Client: What is the target, and where is the site?

Consultant: It is a gene transfer agent family protein from Methylobacteriaceae, possibly just one domain. The site is a patch of helices and neighboring loops. Structures and effects on binding all come from computation, not experiment.

Client: Here are the sequences, the binder being an antibody Fv.

Target: MSDTTVTAFLGDRDRAFDLTPQVIELERVTGTGIGALIRRVIAGDFHATDMPEIVRLGLIGGGEKPKDAAALVAAYVTGRPLAETHQLATLIALALWNGVPKVAEAKVPEDELPGGFEIRFPDGRVEIVSGEAA

Starting binder: VH: EVQLVESGGGLVQPGGSLRLSCAASGFSLKSGFIHWVRQAPGKGLEWVAVVLTSNGLTNYADSVKGRFTISADTSKNTAYLQMNSLRAEDTAVYYCSREGEDLIGLAAYWGQGTLVTVSS VL: DIQMTQSPSSLSASVGDRVTITCRASQDIRDNLAWYQQKPGKAPKLLIYSADTLHSGVPSRFSGSRSGTDFTLTISSLQPEDFATYYCQQLDLVRLLATFGQGTKVEIK

The predicted pose of the binder on its target:
Amino acid sequence: MSDTTVTAFLGDRDRAFDLTPQVIELERVTGTGIGALIRRVIAGDFHATDMPEIVRLGLIGGGEKPKDAAALVAAYVTGRPLAETHQLATLIALALWNGVPKVAEAKVPEDELPGGFEIRFPDGRVEIVSGEAA
Amino acid sequence: EVQLVESGGGLVQPGGSLRLSCAASGFSLKSGFIHWVRQAPGKGLEWVAVVLTSNGLTNYADSVKGRFTISADTSKNTAYLQMNSLRAEDTAVYYCSREGEDLIGLAAYWGQGTLVTVSS
Amino acid sequence: DIQMTQSPSSLSASVGDRVTITCRASQDIRDNLAWYQQKPGKAPKLLIYSADTLHSGVPSRFSGSRSGTDFTLTISSLQPEDFATYYCQQLDLVRLLATFGQGTKVEIK
Repeated sequence: MSDTTVTAFLGDRDRAFDLTPQVIELERVTGTGIGALIRRVIAGDFHATDMPEIVRLGLIGGGEKPKDAAALVAAYVTGRPLAETHQLATLIALALWNGVPKVAEAKVPEDELPGGFEIRFPDGRVEIVSGEAA
Repeated sequence: EVQLVESGGGLVQPGGSLRLSCAASGFSLKSGFIHWVRQAPGKGLEWVAVVLTSNGLTNYADSVKGRFTISADTSKNTAYLQMNSLRAEDTAVYYCSREGEDLIGLAAYWGQGTLVTVSS
Repeated sequence: DIQMTQSPSSLSASVGDRVTITCRASQDIRDNLAWYQQKPGKAPKLLIYSADTLHSGVPSRFSGSRSGTDFTLTISSLQPEDFATYYCQQLDLVRLLATFGQGTKVEIK
């Protein structure tokens, strides 16, 4: 299991994203070293193609076939406001940069919130980094 | 000169609300991670909340989820912590902090802190 | 959740002593650990990030190391200005969570 795989909602379901198998291709298509690319995406100083390519290659690295990854980007990323994709691309980039620590499932008292990680998007969407179905 | 200045602390009764401000000067809050960290009198540091100002990603410590809201207004170069339903255990000095240059997410710049006292 | 267990909670030392503080993560956090120094009445100051990298302006007598999930801050020759409380901190950028250890107070003997 890859330490850099993150699960996030795209389109109609949760999908796996992992840039690690695709770093060389990502550098090639963006013309930028991976460290500089990650930093400019996090900072909001991205180039127009950075975020679609991060999403597309993240999907491929996460197990999507190249044709299906391209179709998902065309359906849910292309032509959409860049702010919508920015949070997702940031998550994928941070997973590559930081790794995704595997957290042992803790027994949660019944009155506590579920474990896991929430990402709150400007449109009100919330993503949980645990891979469990809602 | 990079500077963060917290304000808005004070005495408040349990159940009350308070809004803290973190005014940045010498750099822009347009992009980067901003944290709130608190320290109860005589106790250690407790991380409270974070926001990535470039796209609004946020998270909170379990102890404050549902009660506190972090935000930023990049046009005013200021971050905020809205604290609702305050409890005695929220009594602390509240620091804001910002990631350093080339330090993704890590607090390198800190304000002086602002004291919040929750007491009847 | 990731827990950071810091030891000792306090120690007494003399100027010139070698001081070692440890922090253990409850799981593998790679090198995602920072060390902070805090003096009374002051905000914390970043000393070390990525487990072993000195922050700009930090004296070379400070060093950090990692062995698995165990992290160590070492002060090779304690100076009068080093009497302070030290905190380790992990940062999980994917979950946007941070956790401080409980702190180690270094006192003059």

Consultant: Numbering is sequential along each chain. I label binder residues heavy-chain or light-chain; the others are the target's.

Client: What does heavy-chain L57M do?

Consultant: It is predicted to be advantageous and becomes the baseline. Both side chains at this CDR-H2 position rest against Gln87 and Thr90, but the pose shifts and heavy-chain Phe33 gains Leu94. Methionine's flexibility may allow a closer fit.

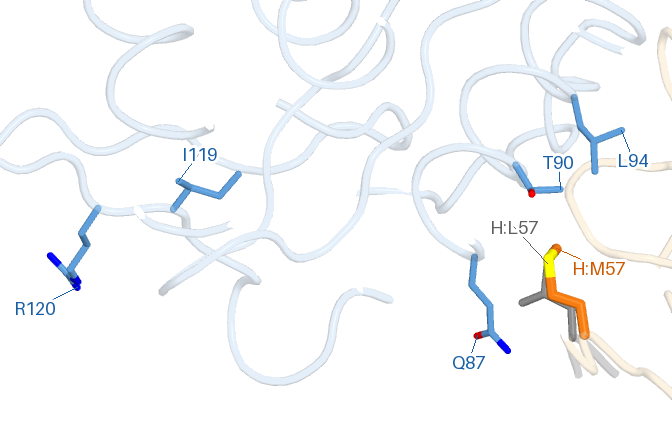
Heavy-chain L57M near Gln87 and Thr90, with the old side chain gray, the new one orange and target residues blue. These views use one predicted model apiece and draw its polar contacts as dashes; the discussion ignores those that don't recur across predictions.

Client: And heavy-chain S31F/D102T?

Consultant: The pair is predicted to be damaging. In CDR-H1, phenylalanine meets Ala43 as serine does. In CDR-H3, threonine grazes Arg39, like aspartate, and also Trp97. The pose moves and light-chain Ile2 loses Pro101, but neither edit can be singled out.

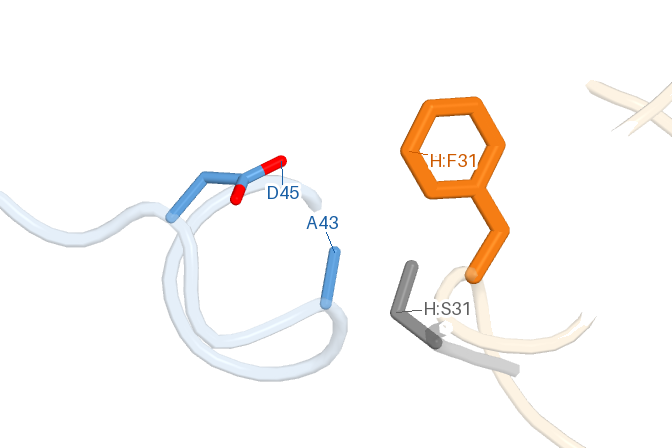
Heavy-chain S31F beside Ala43 and Asp45.

Client: What about light-chain L97R?

Consultant: It is predicted to be tolerated, with no net change, so the baseline stays. This CDR-L3 position goes from no steady contact to a salt bridge with Glu127 in a shifted pose. Exposed salt bridges often contribute little, which may apply here.

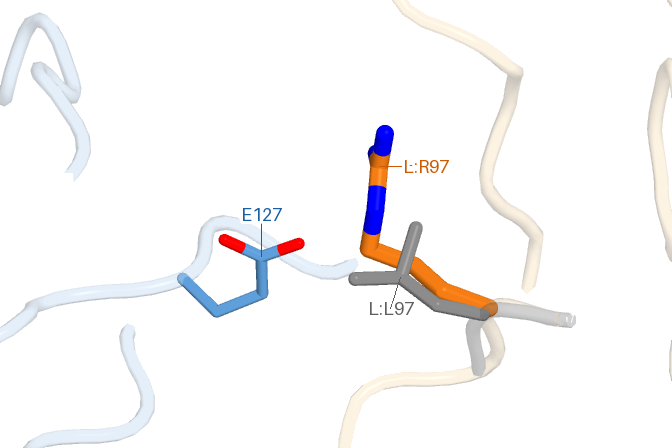
Light-chain L97R with Glu127.

Client: How does heavy-chain S31P/L52I fare?

Consultant: This candidate is predicted to be advantageous, and both edits join the baseline. Proline keeps the Ala43 contact. In CDR-H2, isoleucine trades leucine's packing on Ile42 for glancing contacts with Ile42, Thr90 and Leu94. The pose shifts, and light-chain Ile2 loses Pro101. Proline may stiffen its loop, but the contacts don't explain the gain.

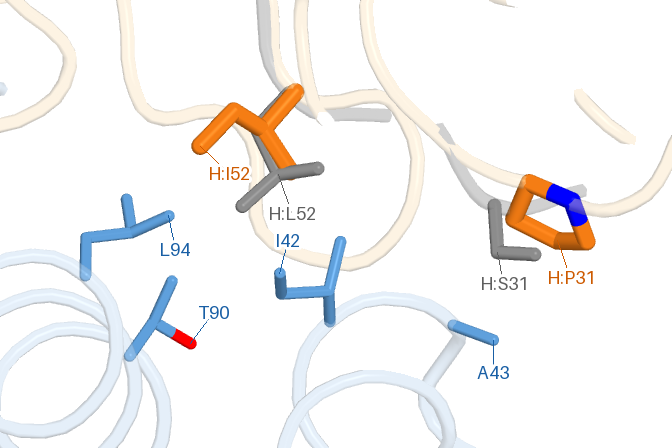
Heavy-chain S31P/L52I with Ile42, Ala43, Thr90 and Leu94.

Client: What happens with light-chain V94N?

Consultant: It is predicted to be severely damaging. The CDR-L3 valine sits against Leu91, Ala95 and Val100; asparagine loses Leu91 as the pose shifts. A polar amide probably sheds water here without finding hydrogen-bond partners in return.

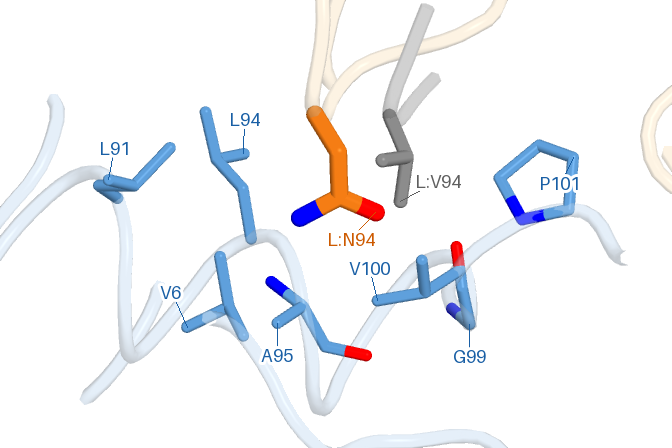
Light-chain V94N among Leu91, Ala95 and Val100.

Client: And heavy-chain D102R?

Consultant: That edit is predicted to be damaging. Aspartate only brushes Arg39, whereas arginine brings a second positive charge close to it, so repulsion is the likely cause.

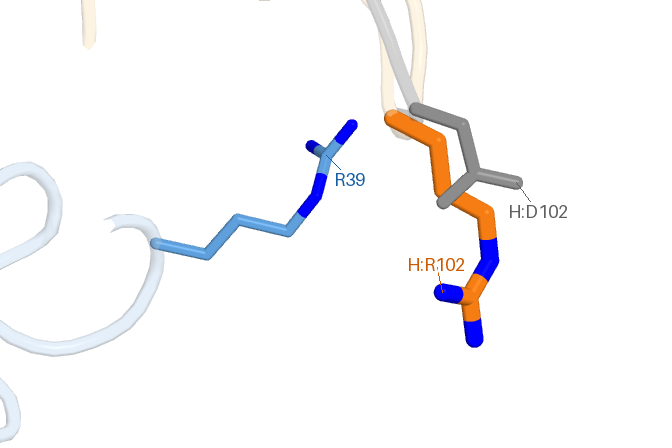
Heavy-chain D102R beside Arg39.

Client: What comes of heavy-chain S54Y/T58K?

Consultant: Together they are predicted to be advantageous, giving a new baseline. In CDR-H2, serine touches Ala43 and hydrogen-bonds to the Ile42 backbone. Tyrosine gives up that bond but spreads across Ala43, Gly44, Phe46 and His86. The pose shifts, and heavy-chain Asn55 gains a hydrogen bond to His86. Heavy-chain position 58 makes no steady contact either way, so the ring plausibly helps, though no candidate isolates it.

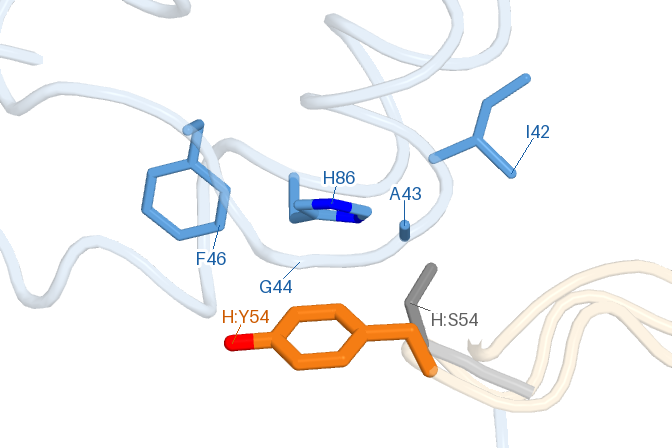
Heavy-chain S54Y with Ile42, Ala43, Gly44, Phe46 and His86.

Client: How about light-chain V94L/R95Y?

Consultant: The combination is predicted to be damaging. Valine now touches Ala95, and leucine adds Leu91, Asn98 and Val100. Tyrosine swaps arginine's Val103 contact for Pro101, Ile119 and Phe121. Light-chain Asp92 leaves Pro101 and hydrogen-bonds to Asn98. The extra contacts don't explain the loss; perhaps the bulk strains CDR-L3.

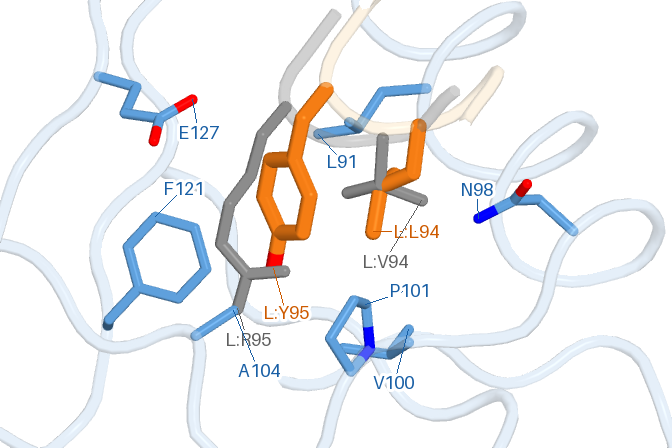
Light-chain V94L/R95Y near Leu91, Asn98, Val100, Pro101 and Phe121.

Client: And light-chain L97R/A98G?

Consultant: They are predicted to be tolerated, without benefit, and are not kept. Neither original residue has a steady contact; arginine reaches Gly115, while glycine stays free. Light-chain Gln27 gains a hydrogen bond to the Ala104 backbone and light-chain Arg95 meets Phe117, apparently to little effect.

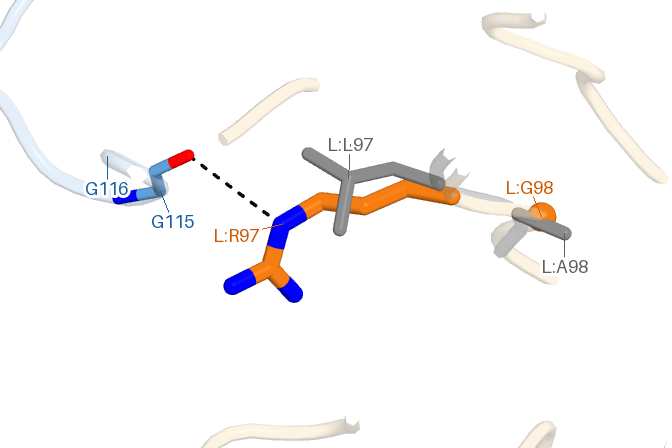
Light-chain L97R/A98G near Gly115 and Gly116.

Client: What does heavy-chain L29F do?

Consultant: Predicted to be tolerated, it leaves the baseline unchanged. Neither CDR-H1 side chain steadily touches the target. Elsewhere, heavy-chain Lys58 forms a salt bridge with Glu132 and light-chain Val94 meets Phe121, while light-chain Arg95 nears the like-charged Arg125. These effects may cancel.

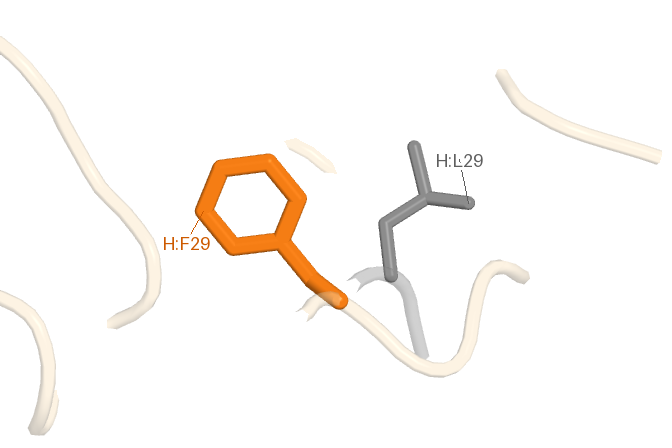
Heavy-chain L29F, with no target residue close enough to draw.

Client: What about heavy-chain A107M with light-chain L97R?

Consultant: This pair is predicted to be tolerated but neutral, and is set aside. Neither position, in CDR-H3 or CDR-L3, holds a steady contact before or after. The arginine evidently has no dependable partner.

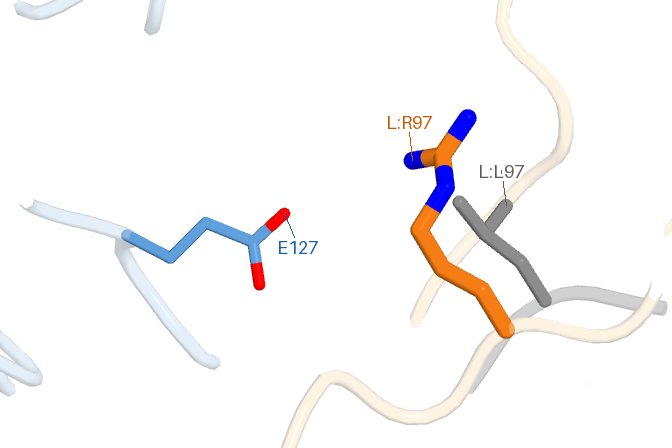
Light-chain L97R with Glu127.

Client: And heavy-chain N55H/I104P?

Consultant: It is predicted to be heavily damaging, and no reliable pose emerges. In the baseline, the CDR-H2 asparagine hydrogen-bonds to His86 and Thr90 and, through its backbone, to Gln87. The CDR-H3 isoleucine nestles against Ile38, Arg39, Ile42 and Trp97. Histidine might disrupt those bonds, or proline distort the loop.

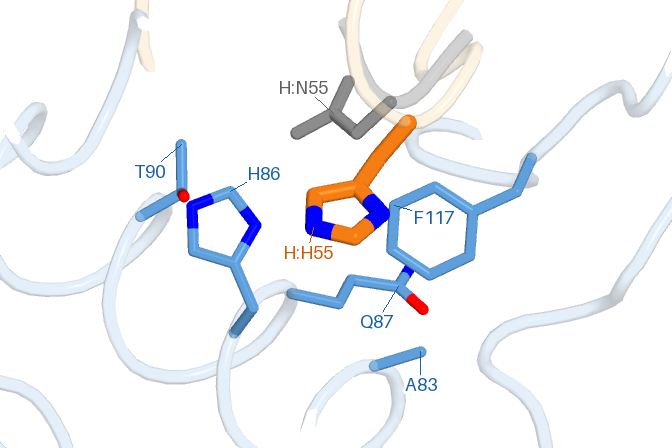
Heavy-chain N55H near His86, Gln87 and Thr90.

Client: How does heavy-chain G56F/D102Y compare?

Consultant: Both together are predicted to be tolerated, making no difference, so the baseline stands. In CDR-H2, phenylalanine skims Gln87 where glycine has no steady contact. Tyrosine grazes Arg39 just as aspartate does, suggesting that a negative charge is dispensable there.

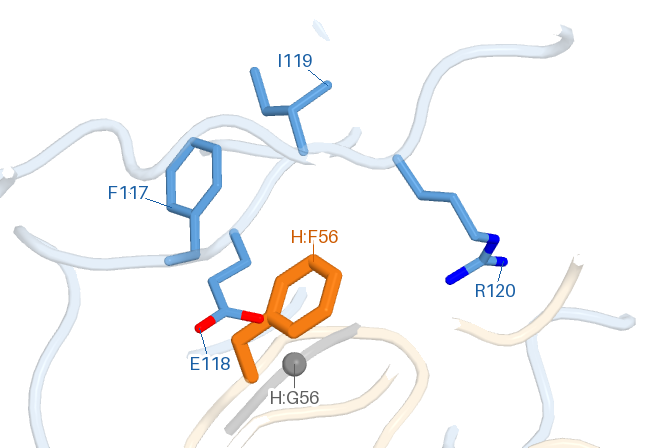
Heavy-chain G56F near Phe117, Glu118, Ile119 and Arg120.

Client: And heavy-chain N55S with light-chain N32E?

Consultant: That candidate is predicted to be strongly damaging. The shorter serine keeps only the backbone bond to Gln87. In CDR-L1, glutamate touches Asn98 but loses asparagine's hydrogen bond to its backbone. New bonds from light-chain Gln27 and light-chain Arg30, to the Ala104 and Asn98 backbones respectively, apparently fail to compensate. Either edit could be responsible.

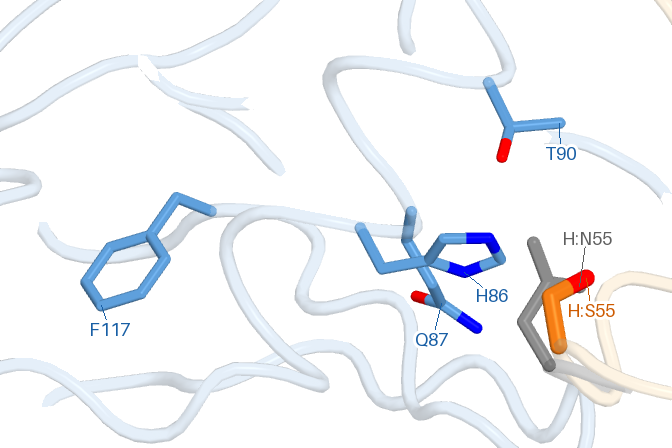
Heavy-chain N55S with His86, Gln87 and Thr90.

Client: What about heavy-chain I104K with light-chain R30K?

Consultant: These are predicted to be very damaging. The heavy-chain lysine retains Trp97 but loses Ile38, Arg39 and Ile42. The CDR-L1 lysine preserves the Asp3 salt bridge but loses Gly99. A charge on the largely hydrophobic patch seems the likelier problem, though the edits aren't separated.

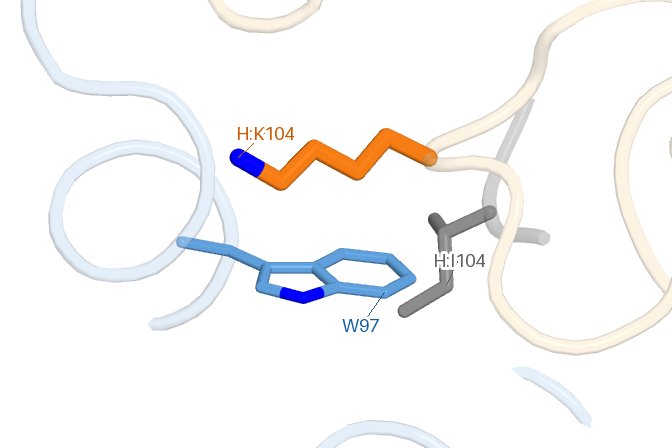
Heavy-chain I104K beside Trp97.

Client: And heavy-chain P31I with light-chain D92S?

Consultant: The pairing is predicted to be badly damaging, with no trustworthy pose. In the baseline, proline lies against Ala43 and the CDR-L3 aspartate against Pro101. Either might support its loop's shape, but the cause is unresolved.

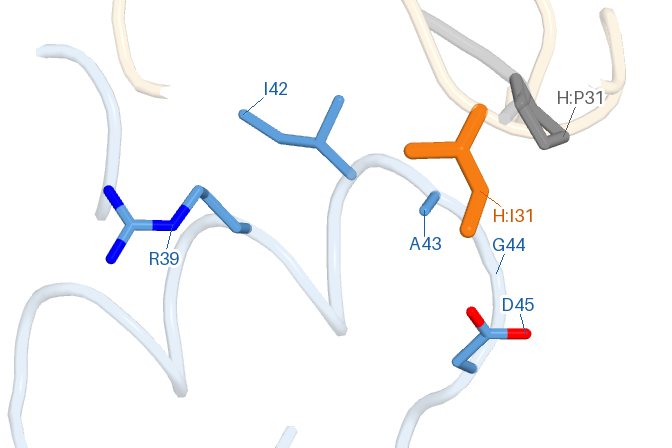
Heavy-chain P31I near Ile42, Ala43 and Gly44.

Client: What does heavy-chain M57L do?

Consultant: The reversion is predicted to be damaging. Both residues contact Gln87 and Thr90, so the contacts offer no explanation, but the preference for methionine persists in this altered background.

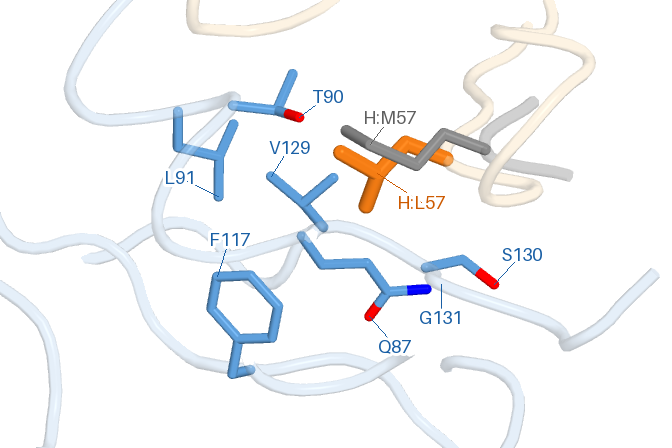
Heavy-chain M57L beside Gln87 and Thr90.

Client: Which design comes out best?

Consultant: The baseline carrying heavy-chain S31P/L52I/S54Y/L57M/T58K, with the light chain unchanged. It is predicted to bind far better than the start, with a confidently modelled interface.

Its sequence: VH: EVQLVESGGGLVQPGGSLRLSCAASGFSLKPGFIHWVRQAPGKGLEWVAVVITYNGMKNYADSVKGRFTISADTSKNTAYLQMNSLRAEDTAVYYCSREGEDLIGLAAYWGQGTLVTVSS VL: DIQMTQSPSSLSASVGDRVTITCRASQDIRDNLAWYQQKPGKAPKLLIYSADTLHSGVPSRFSGSRSGTDFTLTISSLQPEDFATYYCQQLDLVRLLATFGQGTKVEIK

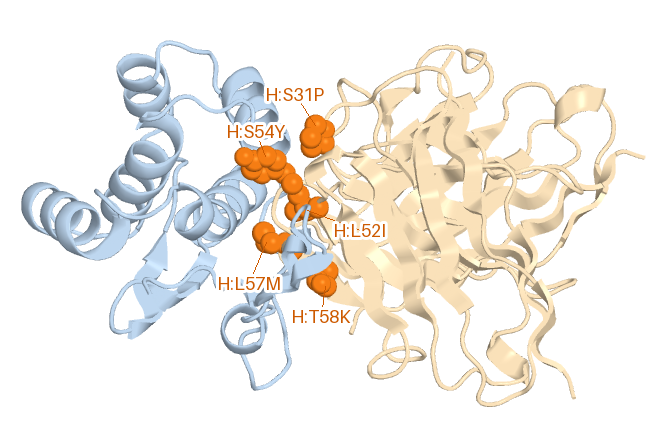
The final complex, with the target pale blue, the binder pale orange and the changed side chains as orange spheres.

Client: So what does this target want?

Consultant: The predictions favor hydrophobic packing around a few well-placed hydrogen bonds. On the heavy chain, that means Ile104 against Ile42 and Trp97, Phe33 against Ile42 and Leu94, Pro31 on Ala43, aromatic Tyr54 over Phe46 and His86, and flexible Met57 on Gln87 and Thr90. Heavy-chain Asn55 supplies hydrogen bonds to His86, Gln87 and Thr90.

On the light chain, they favor compact, nonpolar Val94 on Ala95, and retaining Asn32 at Asn98, Arg30 at Asp3 and Asp92 at Pro101. Many of these preferences rest on paired edits or contacts alone, and so are tentative.

The predictions most clearly disfavor a polar amide at light-chain 94 and a positive charge facing Arg39. They also caution against lysine at heavy-chain 104, replacing heavy-chain Asn55, or expecting extra peripheral contacts to help by themselves.